The target is a Tsi6 domain-containing protein from Gammaproteobacteria.

Target sequence: MTATDRLSLLQYEHLGLDDVAAAEFKVALGELRKLALGDRYEHHAALHLGDIAEAENRQQLDQTKNWGIGFLQGLTCAQTLTEEQVRALRGVFQAAAKRSLARMPG

Starting minibinder: MSRRRRREKRDILYDIIRQALKEELKDDRNGGTAELAGILLALLASGKGTEESVEELKEQFKSAKTENSPEFAEVVDAIIEAFLRFARQ

The two are predicted to dock like this:
């Protein structure tokens, strides 16, 4: 795990991700950008989506999914996004997890 | 300090805390711990986490999730402590 995995969406695009993980991340990023949540939340959500795309096995995928679930719950509690926006973001996280799961054996 | 620079500082703090939590929890299989970490990061990103509200959430999480394990309670305390140490930058 490099320090750039920790910083920003653009650094994910320039990381040495395997081709499949990079392609999944690019799809998820497109979906995220369509939500127009604002730069701050887009950036943080993109880091979670990158973690989901990088998952190498079911345990890592489950862990990164749970981080994302908690992130969505925290946004709801903070009331900085509407419930509709949080629901849409949840769909983006769920789709990303589904793509990552399909890549895994079993 | 400008609003832009305060936001940039918070983003850096967010990533430092995120990476520290990922390393601390890399072998953890407790879904509640990962979920708590996500909640704390979202509160940090929103600028809504106060020491009081974070402590209140900590107690709710420990009551609901960690009664089964002293080791888990220690991890929750470490996450909260790390968060509080960095929240005021």
């Amino acid at each position: 795990m490099t320090a750039t995995d920790r910083l920003s969406l653009l650094q994910y695009e320039h990381l040495g991700l395997d081709d499949v993980a990079a392609a999944e991340f690019k799809v998820a990023l497109g979906e995220l950008r369509k939500l127009a949540l604002g730069d701050r939340y887009e950036h943080h959500a993109a880091l979670h989506l990158g973690d989901i795309a990088e998952a190498e096995n079911r345990q890592q995928l489950d862990q990164t999914k749970n981080w994302g679930i908690g992130f969505l719950q925290g946004l709801t509690c903070a009331q900085t996004l509407t419930e509709e926006q949080v629901r849409a973001l949840r769909g983006v996280f769920q789709a990303a997890a589904k793509r990552s799961l399909a890549r895994m054996p079993g | 300090m400008s609003r832009r620079r305060r936001r940039e500082k918070r983003d850096i703090l967010y990533d430092i805390i995120r990476q520290a939590l990922k390393e601390e929890l890399k072998d953890d299989r407790n879904g509640g711990t990962a979920e708590l970490a996500g909640i704390l990061l979202a509160l940090l990103a929103s600028g809504k986490g106060t020491e009081e509200s974070v402590e209140e959430l900590k107690e709710q999480f420990k009551s609901a999730k960690t009664e089964n394990s002293p080791e888990f309670a220690e991890v929750v305390d470490a996450i909260i402590e790390a968060f509080l140490r960095f929240a005021r930058q």

All structures and binding effects here come from computation, not measurement.

## Step 1: E35V and A42F

On a quick pass, E35V with A42F seems to hurt predicted binding. In the binder's second helix, E35 lies against the target's I69 and hydrogen-bonds to Q73, while A42 nestles against target F71, G74 and L75. Valine cannot make that hydrogen bond, and phenylalanine may be too bulky, but the variant cannot be placed reliably, so neither explanation is certain. The starting design remains the running best.

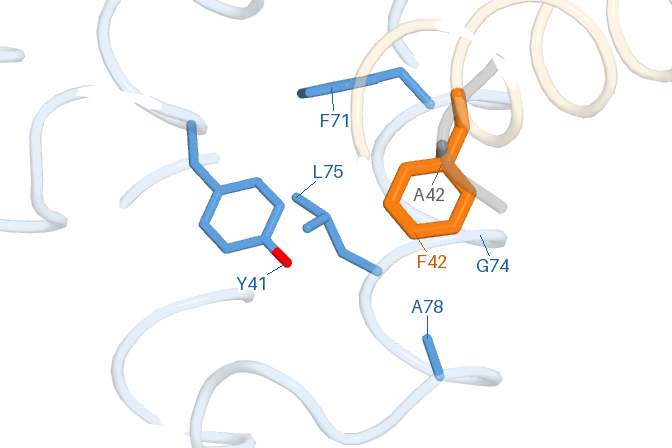
A42F near target Y41, F71, G74, L75 and A78, with the old side chain gray, the new one orange and target residues blue. In every panel, a dashed line is a polar contact in that particular model; only those that persist from model to model count as bonds in the text.

## Step 2: K22H and A37L

The K22H and A37L variant should bind less tightly than the running best. Both original residues touch the target's W67, and K22 also forms a salt bridge with target D51. Histidine, shorter and mostly uncharged, would probably lose that bridge, while leucine may crowd the tryptophan. No dependable complex emerges, and both mutations are dropped.

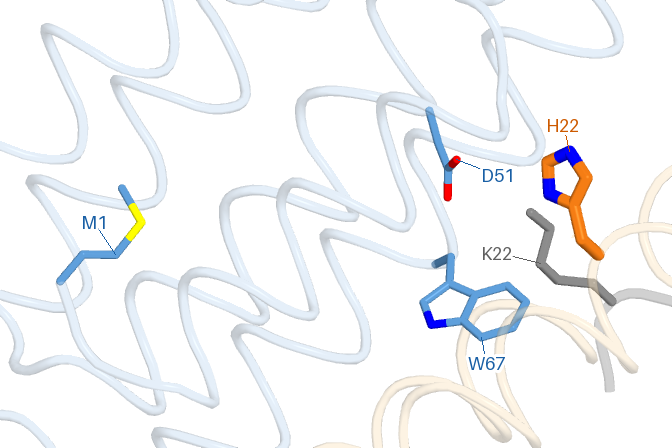
K22H beside target D51 and W67.

## Step 3: Q19E and E35T

If Q19E and E35T are made, binding is likely to be poorer. Binder Q19, in the first helix, has no consistent target contact. Threonine at 35 may be too short to reach target I69 and Q73 as glutamate does, though the binding geometry is uncertain and the new charge at 19 could also matter. Neither is kept.

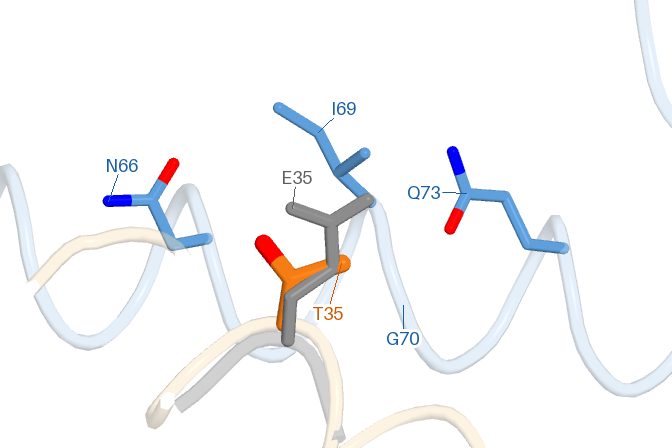
E35T with target N66, I69, G70 and Q73.

## Step 4: A34G and E35F

Compared with the running best, the binder carrying A34G and E35F shows a predicted loss of affinity. Glycine removes the methyl group resting on target N66 and may loosen the helix, while phenylalanine cannot hydrogen-bond to target Q73 as E35 does. The new contacts are unresolved, and the pair is set aside.

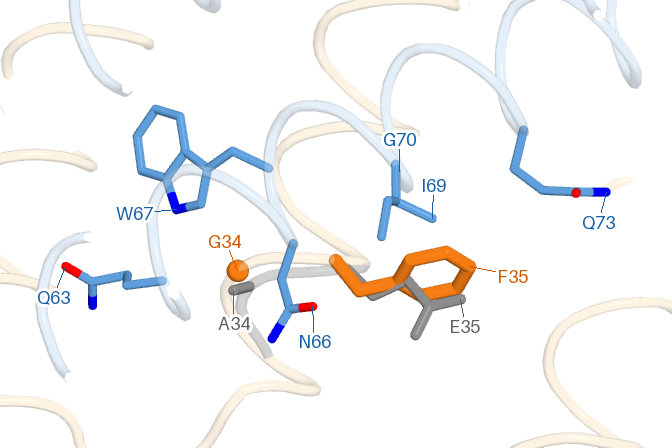
E35F and A34G near target N66, W67, I69 and Q73.

## Step 5: K48N

For K48N, the computed consequence for complex formation is a loss. K48 sits in a binder loop and leans on the target's T80. Asparagine gives up both reach and positive charge, but without a trustworthy structure it is unclear which matters. Lysine stays.

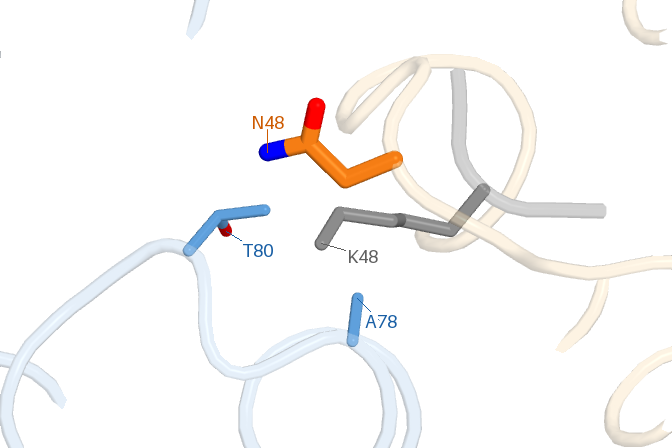
K48N next to target A78 and T80.

## Step 6: G38K

A first look at G38K suggests it hurts predicted binding. G38, in the binder's second helix, only grazes target W67, G70 and F71. That might look like room to fill, but glycine often marks a place where helices pass too close for a side chain. The lysine variant finds no convincing fit, consistent with crowding, and is discarded.

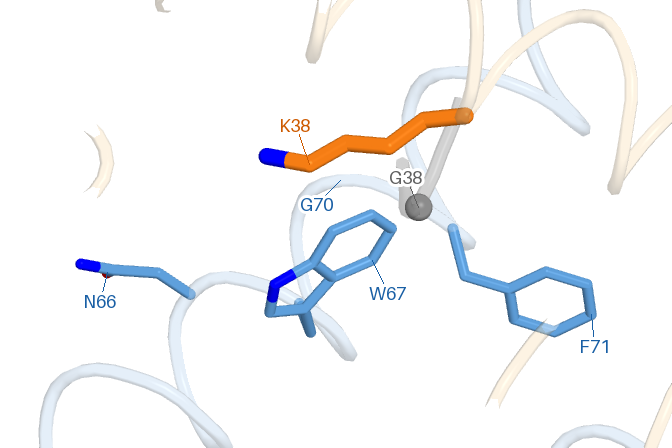
G38K facing target N66, W67, G70 and F71.

## Step 7: D28S, A42G and S53A

The variant with D28S, A42G and S53A should bind more tightly than the running best. Binder loop residue 28 trades a backbone hydrogen bond to target Q63 for glancing contact. G42 only brushes target F71, G74 and L75, where alanine was packed, and position 53 in the third helix makes no lasting contact either way.

The new contacts appear nearby: binder G38 forms a backbone-to-backbone hydrogen bond with target F71, binder A45 settles against the same residue, and binder S46 hydrogen-bonds to target T80. Removing a methyl at 42 may let the helices sit closer, although no mutation is tested alone. All three carry forward.

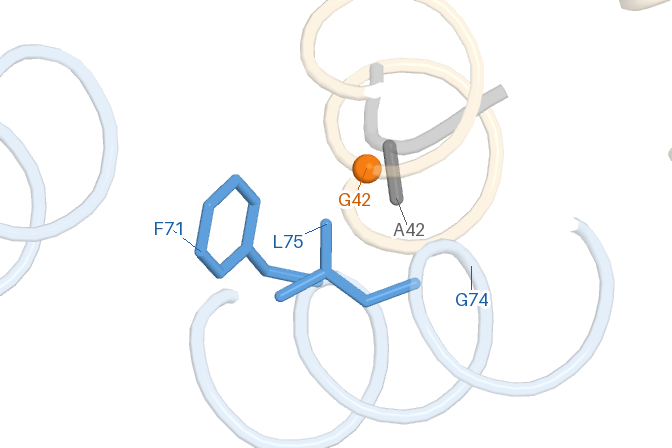
A42G opposite target F71, G74 and L75.

## Step 8: S28T, G38A and G42D

With S28T, G38A and G42D, binding is likely to be far poorer. Binder S28 only skims target Q59 and Q63, but both glycines face the target helix around F71, where G38 makes its backbone hydrogen bond. A methyl at 38 and a carboxylate at 42 could force the helices apart. No reliable arrangement is available to confirm this, and the running best is unchanged.

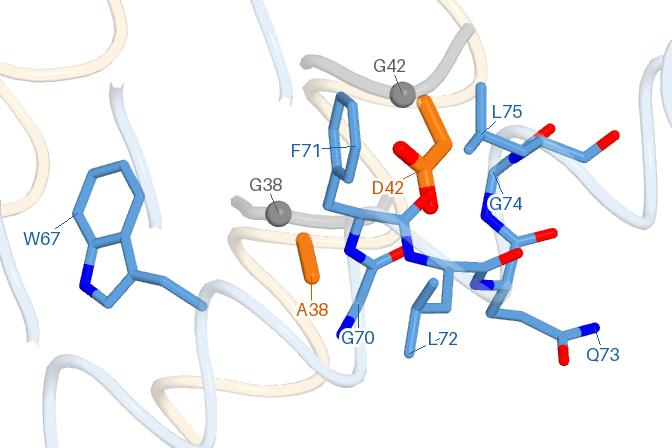
G42D and G38A, laid onto the earlier design's pose, near target G70, F71, G74 and L75.

## Step 9: E35Q

Against the running best, the binder carrying E35Q shows a gain in predicted affinity. Glutamate at this point rests on target I69, whereas glutamine contacts both I69 and N66. The amide keeps the length and polarity while shedding the charge, which plausibly suits this uncharged patch. Valine, threonine and phenylalanine, tried earlier alongside other mutations, lack that combination of reach and polarity. Q35 joins the running best.

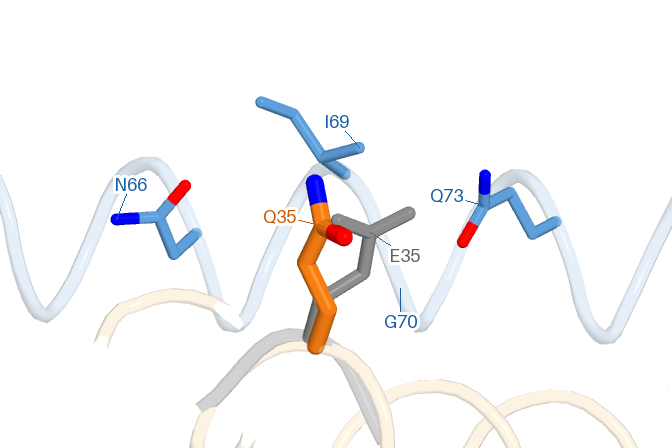
E35Q alongside target N66, I69, G70 and Q73.

## Step 10: S46M

On a quick pass, S46M seems to hurt predicted binding badly. S46, in the binder's second helix, hydrogen-bonds to target T80. Methionine touches target Y41, L75, A78 and T80, but that bond disappears, as does the packing of binder A45 on target F71. The larger side chain may be propping the interface open. Serine is retained.

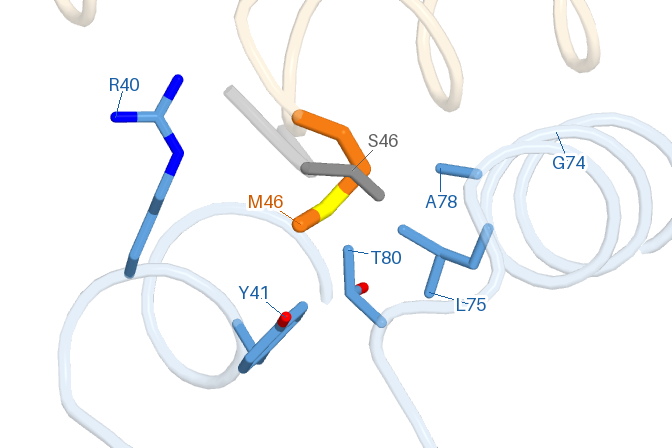
S46M among target Y41, L75, A78 and T80.

## Step 11: R7N, R18F and K48S

The R7N, R18F and K48S variant should bind less tightly than the running best. In the binder's first helix, R18 lies on target L47 and forms a salt bridge with D51. Phenylalanine replaces the bridge with broader packing against target L47, H48, D51 and W67. Binder N7 comes just within reach of target R40, while S48 keeps little of lysine's contact with target A78.

Other contacts shift both ways: binder K22 gains a salt bridge to target E54, for example, while binder A37 leaves target W67. No single cause stands out, and all three mutations are dropped.

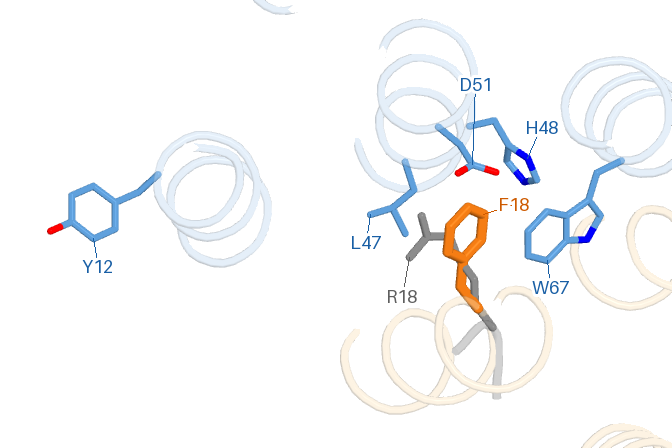
R18F with target L47, H48, D51 and W67.

## Step 12: R7E, R18E and S46D

If R7E, R18E and S46D are made, binding is likely to be much poorer. Binder position 7 has no steady partner before or after, but E18 turns the salt bridge with target D51 into a meeting of negative charges. Binder D46 hydrogen-bonds to target Y41 and T80, yet brings charge against the nonpolar A78. Repulsion and the cost of burying a charge are both plausible causes. None of these is kept.

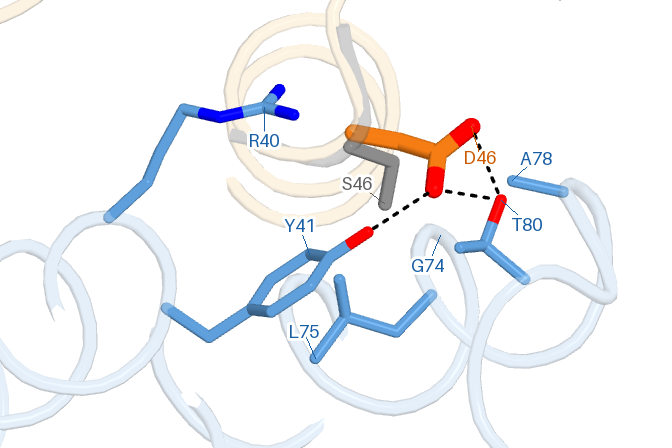
S46D near target Y41, A78 and T80.

## Step 13: R18M and A34I

Relative to the running best, the binder carrying R18M and A34I shows a computed gain in affinity. M18 gives up the salt bridge to target D51 but packs against L47 and H48, so that bridge appears dispensable. I34 keeps alanine's contacts with target N66 and W67 and extends to Q63, and binder I39 picks up target G74. Better nonpolar packing probably explains the gain, though the two contributions cannot be separated. Both carry forward.

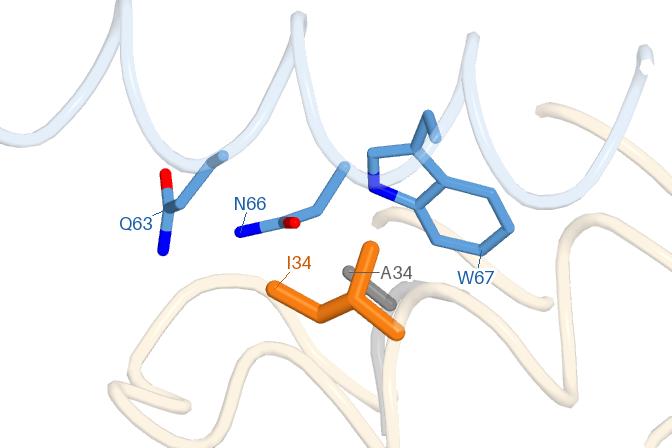
A34I against target Q63, N66 and W67.

## Step 14: E8Q and R29Q

The expected effect of E8Q and R29Q on complex formation is a loss. E8, in the binder's first helix, hydrogen-bonds to target T4, and glutamine loses that contact. Binder loop position 29 scarcely touches target Q59 in either form. The missing bond may contribute, along with lost packing of binder I39 and Q60 on target G74 and C77, respectively. The running best stands.

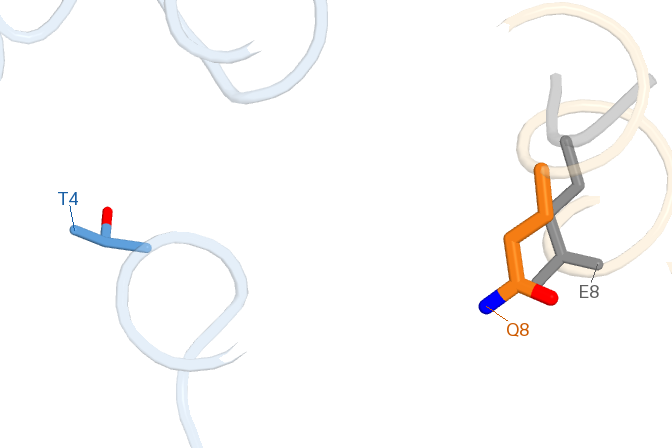
E8Q beside target T4.

## Step 15: D11K and Q60M

At first pass, D11K with Q60M seems to help predicted binding. D11, in the binder's first helix, hydrogen-bonds to target H44 but sits near the like-charged D5. Lysine instead forms a salt bridge with target D39 and preserves packing on H43. In the third helix, M60 gives up glutamine's hydrogen bond to target Q73 but stays on C77, which gains binder L43 as a partner and loses binder E56. Better charge matching and a more hydrophobic setting for the cysteine may both help. Both mutations are kept.

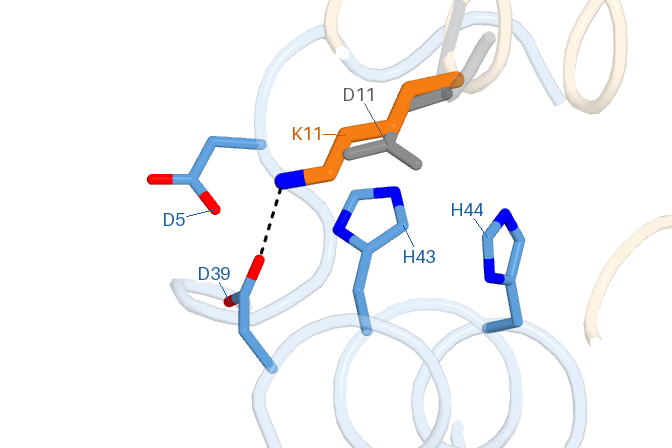
D11K with target D5, D39, H43 and H44.

## Step 16: R7D and E56R

The R7D and E56R variant should bind far less tightly than the running best. Binder position 7, previously without a steady partner, gains a salt bridge to target R40. In the third helix, position 56 goes from grazing target C77 and A78 to hydrogen-bonding with the C77 backbone. These contacts look favorable and do not explain the drop. Neither mutation carries forward.

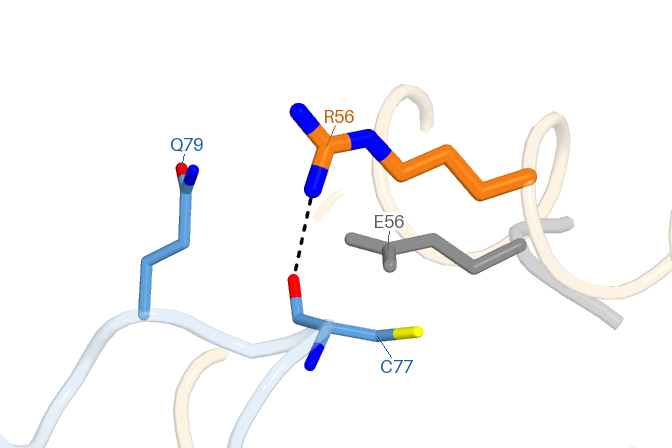
E56R near target C77 and Q79, with the old binder laid onto the new pose.

## What the target wants

The best design overall comes from step 15. It carries D11K, R18M, D28S, A34I, E35Q, A42G, S53A and Q60M, and is predicted to bind far better than the start, with a confidently modelled interface.

Final sequence: MSRRRRREKRKILYDIIMQALKEELKDSRNGGTIQLAGILLGLLASGKGTEEAVEELKEMFKSAKTENSPEFAEVVDAIIEAFLRFARQ

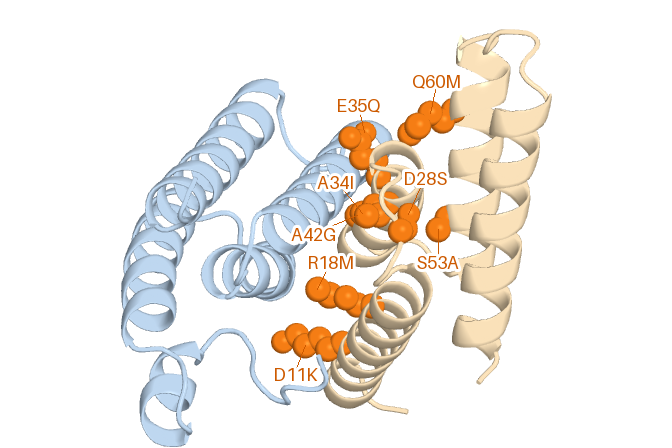
The whole final complex, with the target pale blue, the binder pale orange and side chains that differ from the start as orange spheres.

The predictions favor a second helix that lies close against the target's G70, F71 and G74. That means glycine at binder positions 38 and 42, nonpolar I39, L43 and A45 around them, and a small serine at 46. The target's W67 is a hub for packing, met by binder L21, K22, L25, I34, A37 and L41. Binder Y14 and M18 cover target L47 and H48, and binder M60 covers target C77.

Around this core, the predictions favor matched polar groups: lysines at binder 11 and 22 for target D39 and D51, a neutral glutamine at 35 for target N66, and a long lysine at 48 reaching target A78. They argue against bulk or charge at binder 38, 42 and 46, and against acidic side chains facing the target's aspartates. The evidence is most direct at 35, 38, 46 and 48, where mutations are tested alone; elsewhere it rests on combined mutations and modelled contacts.